# Designing a minibinder for gamma-glutamylcyclotransferase

The target is gamma-glutamylcyclotransferase from Hyphomicrobiales.

Target sequence: MLYFAYGSNMHEADMARRCPGARVCGVARLDHHLIFINSEGYVAVGGTPGRSVHGVVWRLTARHVAVLDRYECVDRGLYRKRMLPVRLNGQTVMALVYAAGAIAEGQRPLSDHFRRAVRASALAWNLPPVYIARLDRLARNGFRR

Starting binder: MKEAINLVQSFFSNNGIEFPYKYLEPIFKLADGMPDKTEAKKLLDAIKAGKSFEEVIVAFAAFNDAVTEDQKEKEAQ

Predicted structure:
Amino acid sequence: MLYFAYGSNMHEADMARRCPGARVCGVARLDHHLIFINSEGYVAVGGTPGRSVHGVVWRLTARHVAVLDRYECVDRGLYRKRMLPVRLNGQTVMALVYAAGAIAEGQRPLSDHFRRAVRASALAWNLPPVYIARLDRLARNGFRR
Amino acid sequence: MKEAINLVQSFFSNNGIEFPYKYLEPIFKLADGMPDKTEAKKLLDAIKAGKSFEEVIVAFAAFNDAVTEDQKEKEAQ
């Protein structure tokens, strides 16, 4: 199953530890969504016409999905699992996305782990510079309150 | 075609994954236009046979890959 990661699961070393044997497919774009900071200090995505989220697609097993469900706190309703179209290597593919469950946008600082992993991963994957600037603004605004 | 789409949508919903009909329908329309329907048949047969979540998502990945590869070949013309 294809999985679109836009947060800490873009980080290859962390993903290899969480989901051993998961295979990367490449950089992708989720259209008509906006990235924001939820009430727990992690990024989430919500439906927003004309906006885009950049990330990485992985190929997962059912066991990997079960592991990620626990990490994303699906049981608590922080995220919901959706199959969404993403642009990958010039093609539209269906991928699993952990989208915002209830919109719990807050003025909480981004976690240090998330800030380091997400920004570093965005640079390592060569995500668009304007998108990386968006992530930097998000980190500053959440950090600054 | 509607029966096939509903079968796949219900399978994902039963496993806690929302798969909007509006995204599933175009994939099946593309698959219907393909000469090779092997992966679509394998997917639907796996669901009808009550195969595990792992078995069905493997079949869905193969189906999704087949549709994607067909689109890539057509765009390369």
């Amino acid at each position: 199953m294809l999985y679109f990661a836009y947060g800490s699961n873009m980080h290859e070393a962390d993903m290899a530890r969480r989901c051993p044997g998961a295979r990367v497919c490449g950089v992708a774009r989720l259209d008509h969504h906006l990235i924001f900071i939820n009430s727990e200090g992690y990024v989430a995505v919500g439906g927003t016409p004309g906006r885009s989220v950049h990330g990485v697609v992985w190929r997962l097993t059912a066991r990997h999905v079960a592991v990620l469900d626990r990490y994303e706190c699906v049981d608590r309703g922080l995220y919901r699992k959706r199959m969404l179209p993403v642009r990958l290597n010039g093609q539209t593919v269906m991928a699993l996305v952990y989208a915002a469950g209830a919109i719990a946008e807050g003025q909480r600082p981004l976690s240090d782990h998330f800030r380091r992993a997400v920004r570093a991963s965005a640079l390592a994957w060569n995500l668009p510079p304007v998108y990386i600037a968006r992530l930097d603004r998000l980190a500053r605004n959440g950090f600054r309150r | 075609m509607k029966e096939a789409i509903n079968l796949v949508q219900s399978f994902f919903s039963n496993n806690g994954i929302e798969f909007p009909y509006k995204y599933l329908e175009p994939i099946f329309k593309l698959a219907d236009g393909m000469p090779d329907k092997t992966e679509a048949k394998k997917l639907l047969d796996a669901i009808k046979a009550g195969k595990s979540f792992e078995e069905v998502i493997v079949a869905f990945a193969a189906f999704n890959d087949a549709v994607t590869e067909d689109q890539k070949e057509k765009e390369a013309q």

All structures and effects on binding here come from computed predictions of the complex, not from measurements.

## The binder's loop and fourth helix

The first variant gives the binder phenylalanine in place of Pro20 and arginine in place of Ile57, and modeling suggests much looser binding. Pro20 only grazes the target, while Ile57 rests against target Met1 and Ala62. A long, charged side chain may suit that nonpolar patch poorly, but with no reliable pose I can't separate the mutations. The starting design remains the current lead.

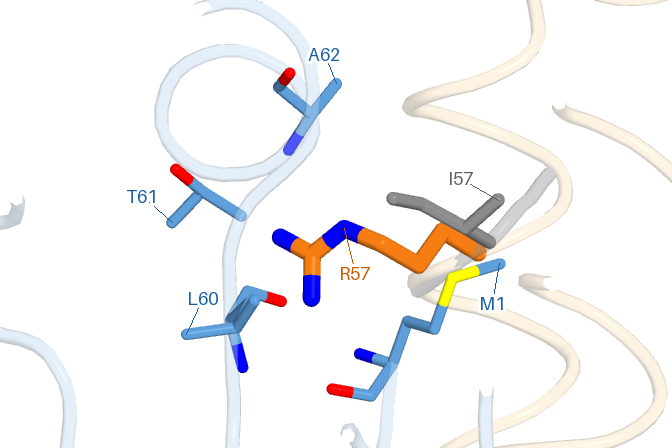
Arginine in place of Ile57, overlaid on the earlier pose near target Met1 and Ala62, with the old side chain gray, the new orange and target residues blue. These views use one predicted model apiece and draw its polar contacts as dashes; some don't hold up in repeat predictions, and the text doesn't count them.

Next comes glutamine in place of both Glu18 and Glu54, and the prediction, in a word, is neutral. Gln18 gives up salt bridges to target Arg80 and Arg82, but hydrogen-bonds to the latter and keeps the backbone pairing with target Lys81 and Met83. Gln54 still bonds to the backbone of target Ala62. Neither charge looks essential, and the current lead stands.

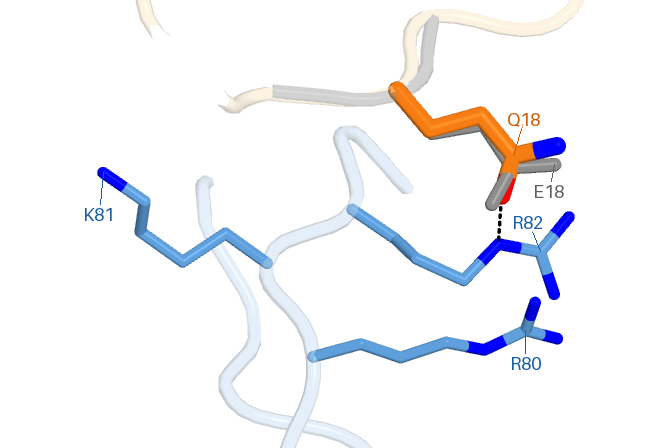
Glutamine in place of Glu18, beside target Arg80, Lys81 and Arg82.

Threonine in place of both Ile17 and Ile57, with glutamate in place of Asn64, is predicted to make a far worse binder. Ile17 normally lies across target Met1, Lys81 through Met83, and Leu96, while Asn64 bonds to the backbone of target Met94. No dependable pose emerges, though I suspect the small, polar threonines sacrifice hydrophobic packing. All three are dropped.

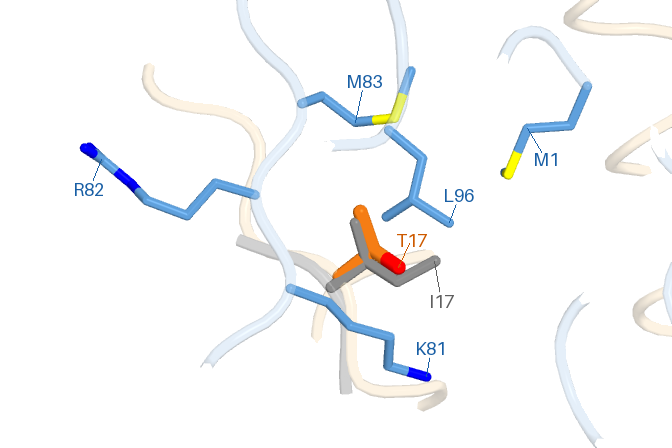
Threonine in place of Ile17, overlaid on the earlier pose near target Met1, Met83 and Leu96.

With leucine in place of both Phe19 and Phe53, and aspartate in place of Glu75, the binder is expected to hold far less avidly. Phe19 covers target Met83 and Met94, Phe53 meets target Ala62, and Glu75 bonds to target Gln91. Aromatic rings suit methionine, so losing Phe19 may matter, but this discarded variant's placement is uncertain.

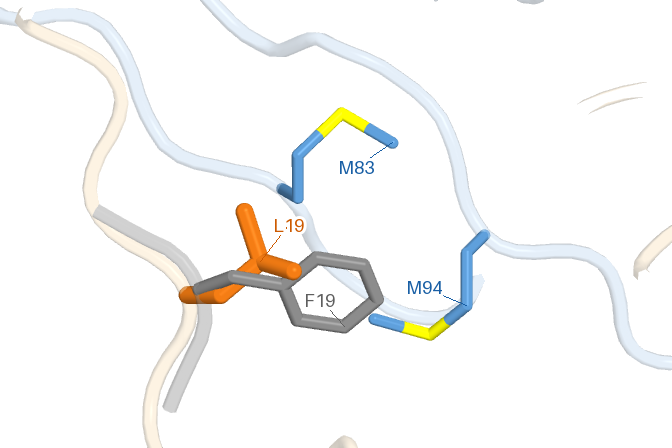
Leucine in place of Phe19, beside target Met83 and Met94.

For lysine in place of Glu54 and valine in place of Thr68, the modeled complex suggests tighter binding. Lys54 stays against target Ala62 without the hydrogen bond, Val68 still meets target Gln91, and binder Ile17 loses touch with target Met1. These contacts don't explain the gain, but both mutations enter the current lead.

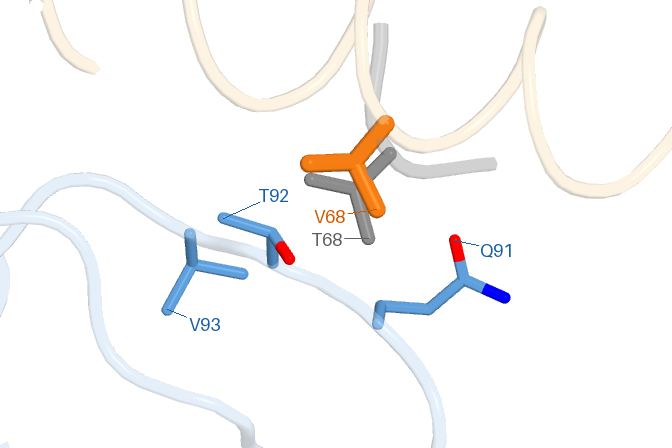
Valine in place of Thr68, beside target Gln91, Thr92 and Val93.

Proline in place of Ile17 with alanine in place of Glu18 is, in short, predicted to be far worse. This loop normally pairs with the target strand at Lys81 and Met83. Proline may distort that backbone while alanine removes the salt bridges, though there is no trustworthy pose to check. Neither is kept.

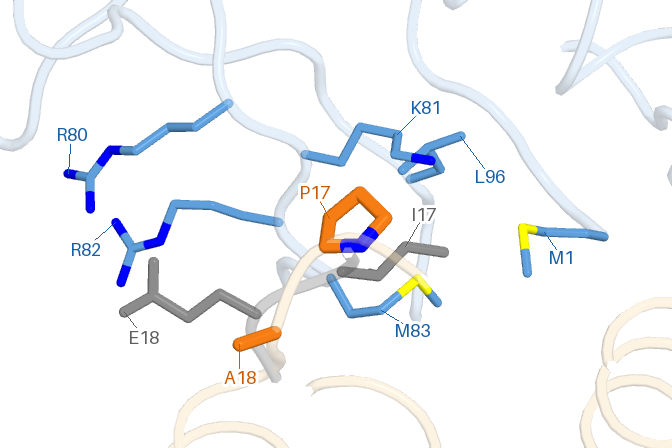
Proline and alanine in place of Ile17 and Glu18, overlaid on the earlier pose along target Arg80 through Met83.

## Along the target's strands

Histidine in place of Tyr23, in the binder's second helix, is computed to be a likely improvement. The smaller ring keeps target Pro85 and Met94 but releases target Leu84, while binder Val68 gains target Val93. Perhaps less bulk lets the binder settle more snugly. His23 joins the current lead.

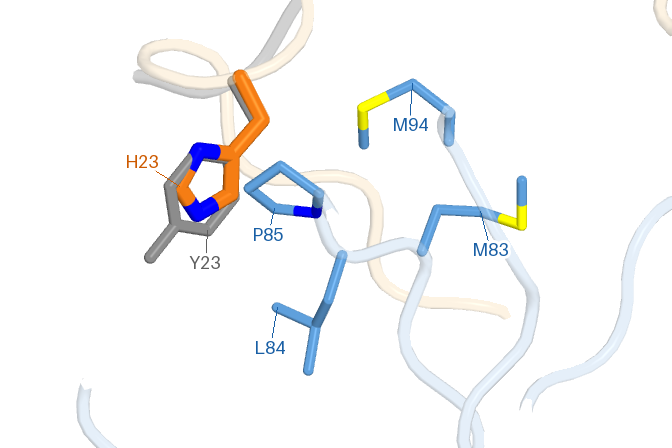
Histidine in place of Tyr23, beside target Leu84, Pro85 and Met94.

With aspartate alone in place of Glu75, the modeled binder may well hold just as before. The shorter side chain loses its hydrogen bond to target Gln91, so that bond seems dispensable, and the earlier loss involving Asp75 more likely came from the leucines. Glu75 stays.

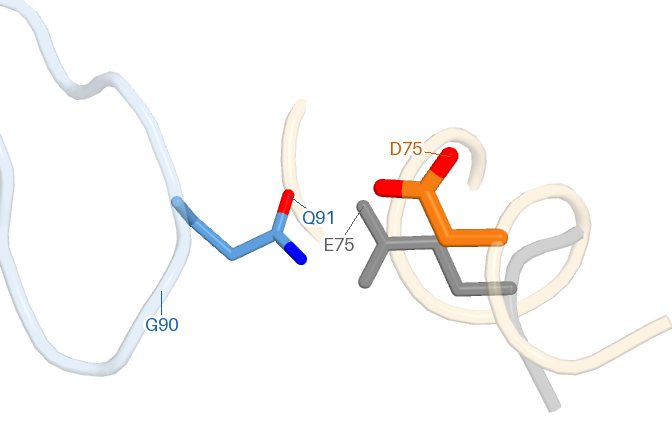
Aspartate in place of Glu75, beside target Gly90 and Gln91.

Alanine in place of Pro20 loosens binding in the model. The light touch on target Arg82 and Met83 disappears, as do binder Asn64's bond to target Met94 and binder Val68's contact with target Val93. I infer that proline's rigidity helps position the wider interface, and it is retained.

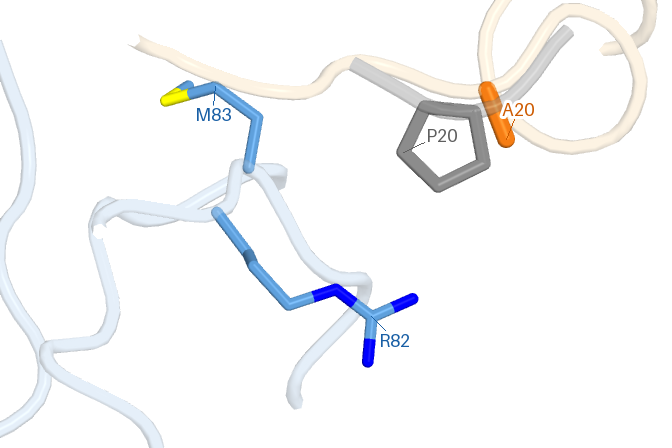
Alanine in place of Pro20, beside target Arg82 and Met83.

My word for the prediction on threonine in place of Lys72 is worse. Lysine lies against target Gln91, which the short, branched threonine scarcely reaches. Length probably matters here, and the current lead keeps Lys72.

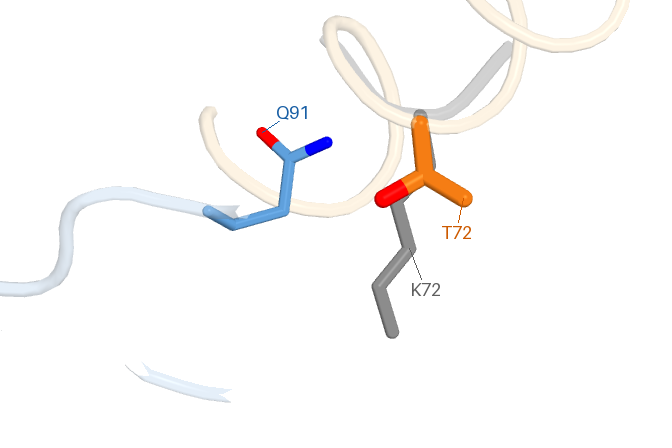
Threonine in place of Lys72, beside target Gln91.

## Around the target's methionines and arginines

Glutamate in place of Asn15, methionine in place of Phe19 and isoleucine in place of Glu75 probably make a far worse binder, by the computation. Position 15 still only brushes target Lys81, and Ile75 forfeits the apparently dispensable bond. More tellingly, binder Met19 and His23 no longer reach target Met94, and binder Phe12 leaves target Met83. The Phe19 ring may organize this cluster, although it is never mutated alone. Nothing carries forward.

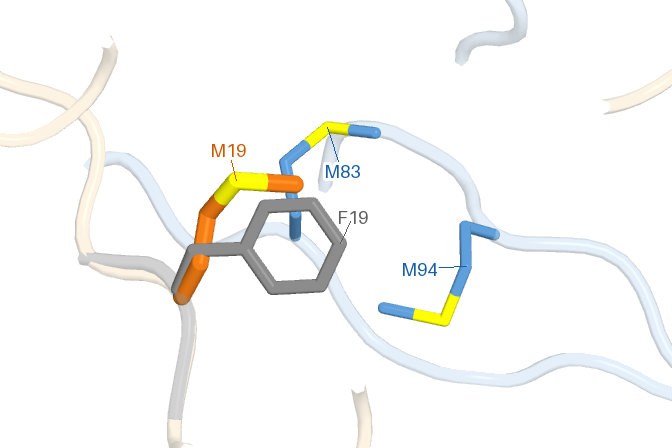
Methionine in place of Phe19, beside target Met83 and Met94.

With tyrosine in place of Phe12, valine in place of Ile27 and asparagine in place of Phe60, predicted binding is far weaker. Between them, the original residues cover target Met83 and Met94. Smaller or more polar replacements plausibly spoil that cover or the binder's fold, but the variant cannot be placed reliably and is set aside.

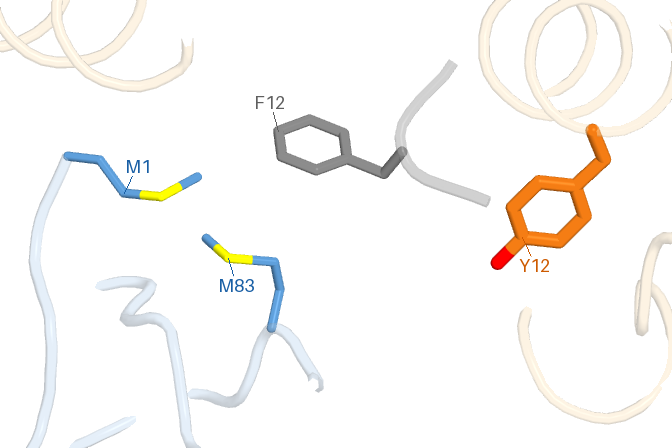
Tyrosine in place of Phe12, overlaid on the earlier pose near target Met1 and Met83.

For tryptophan in place of Glu18, phenylalanine in place of Ala61 and asparagine in place of Lys72, modeling suggests much looser binding. Tryptophan cannot form the salt bridges, phenylalanine may crowd target Met1 and Arg59, which Ala61 just skims, and asparagine may fall short of target Gln91. Without a convincing pose these remain guesses, and the current lead is unchanged.

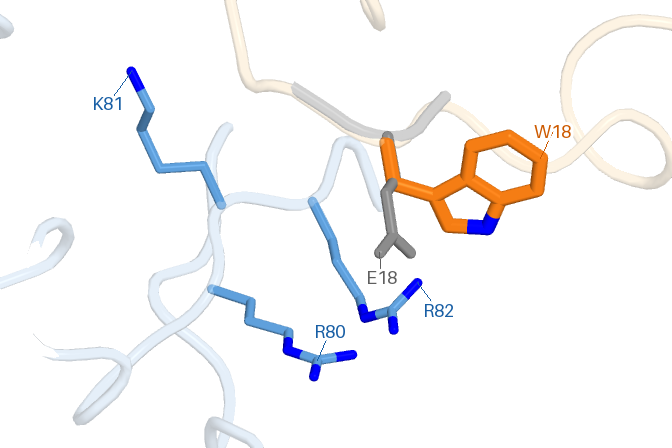
Tryptophan in place of Glu18, beside target Arg80, Lys81 and Arg82.

Alanine in place of Ser13, serine in place of Ala61 and histidine in place of Asn64 earn a one-word prediction: better. Ser61 adds a hydrogen bond to the backbone of target Met1. His64 keeps the bond to the backbone of target Met94 and also leans on that residue and target Val93. Position 13 makes no lasting contact either way, and binder Ile17 loses target Leu96. The added contacts plausibly explain the gain, though no mutation is isolated. All three join the current lead.

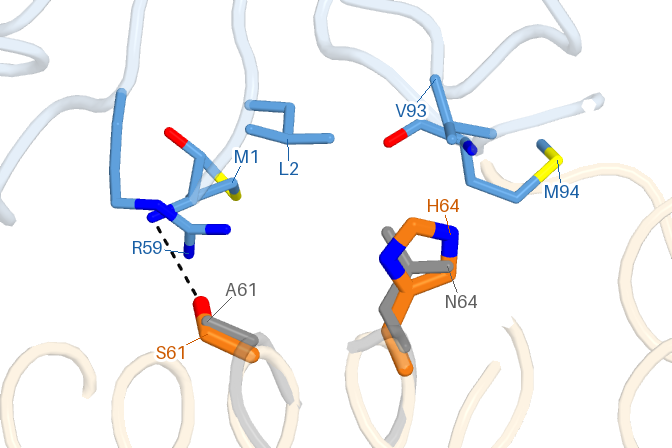
Histidine in place of Asn64 and serine in place of Ala61, near target Met1, Arg59, Val93 and Met94.

Lysine in place of Asn15 with valine in place of Ile57 is computed to be roughly neutral. Lys15's backbone bonds to target Lys81, but Val57 loses target Met1, and binder Phe12 and Ile17 lose target Met83 and Arg82, respectively. Gains and losses may cancel, and neither mutation is adopted.

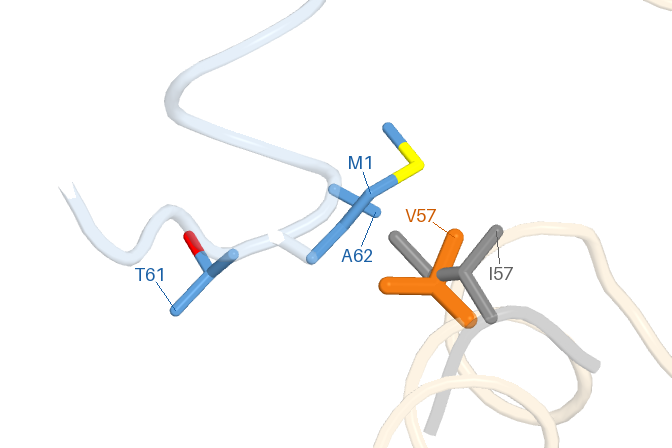
Valine in place of Ile57, beside target Met1, Thr61 and Ala62.

With aspartate in place of Glu18 and glutamine in place of His64, the binder is expected to hold much as before. Asp18 preserves the salt bridges and backbone pairing, and Gln64 reproduces histidine's contacts, although binder Val68 slips off target Val93. Both look like workable substitutes, but the current lead stays.

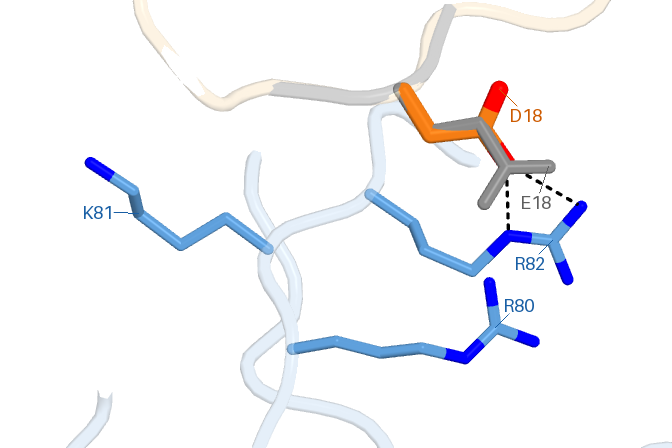
Aspartate in place of Glu18, beside target Arg80, Lys81 and Arg82.

## The whole interface

The best design carries Ala13, His23, Lys54, Ser61, His64 and Val68, and is predicted to bind far better than the start, with a confidently modeled interface.

Final binder: MKEAINLVQSFFANNGIEFPYKHLEPIFKLADGMPDKTEAKKLLDAIKAGKSFKEVIVAFSAFHDAVVEDQKEKEAQ

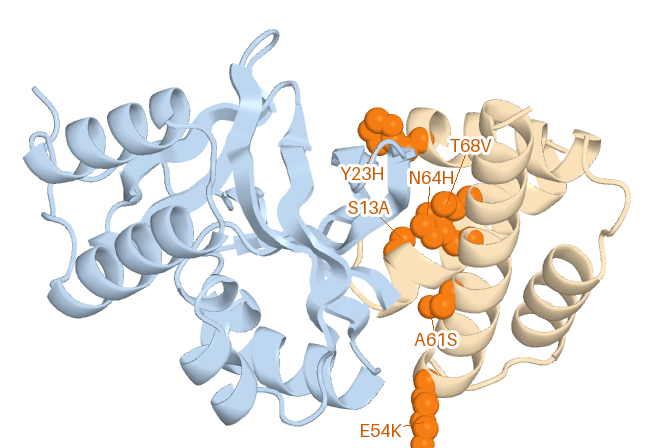
The final complex, with the target pale blue, the binder pale orange and side chains that differ from the start as orange spheres.

The predictions favor hydrophobic cover over target Met83 and Met94, from binder Phe12, Phe19 and Ile27, with histidine preferred to tyrosine at 23. They favor a binder loop that keeps Ile17, Pro20 and the backbone pairing at 18, where glutamate, aspartate and glutamine all appear acceptable.

Along the binder's fourth helix, they favor a branched nonpolar residue at 57, a small hydrogen-bonding one at 61, histidine or glutamine at 64 to both pack and bond, and lysine's reach at 72. Lys54 and Val68 are favored as a pair, Glu75's hydrogen bond seems optional, and Asp65's salt bridge to target Arg59 is untested.

They argue against alanine at binder position 20 and threonine at 72 and, less certainly because those mutations come in groups, against proline at 17, bulky rings at 18 or 61, and smaller or more polar residues at 12, 19, 27 and 60.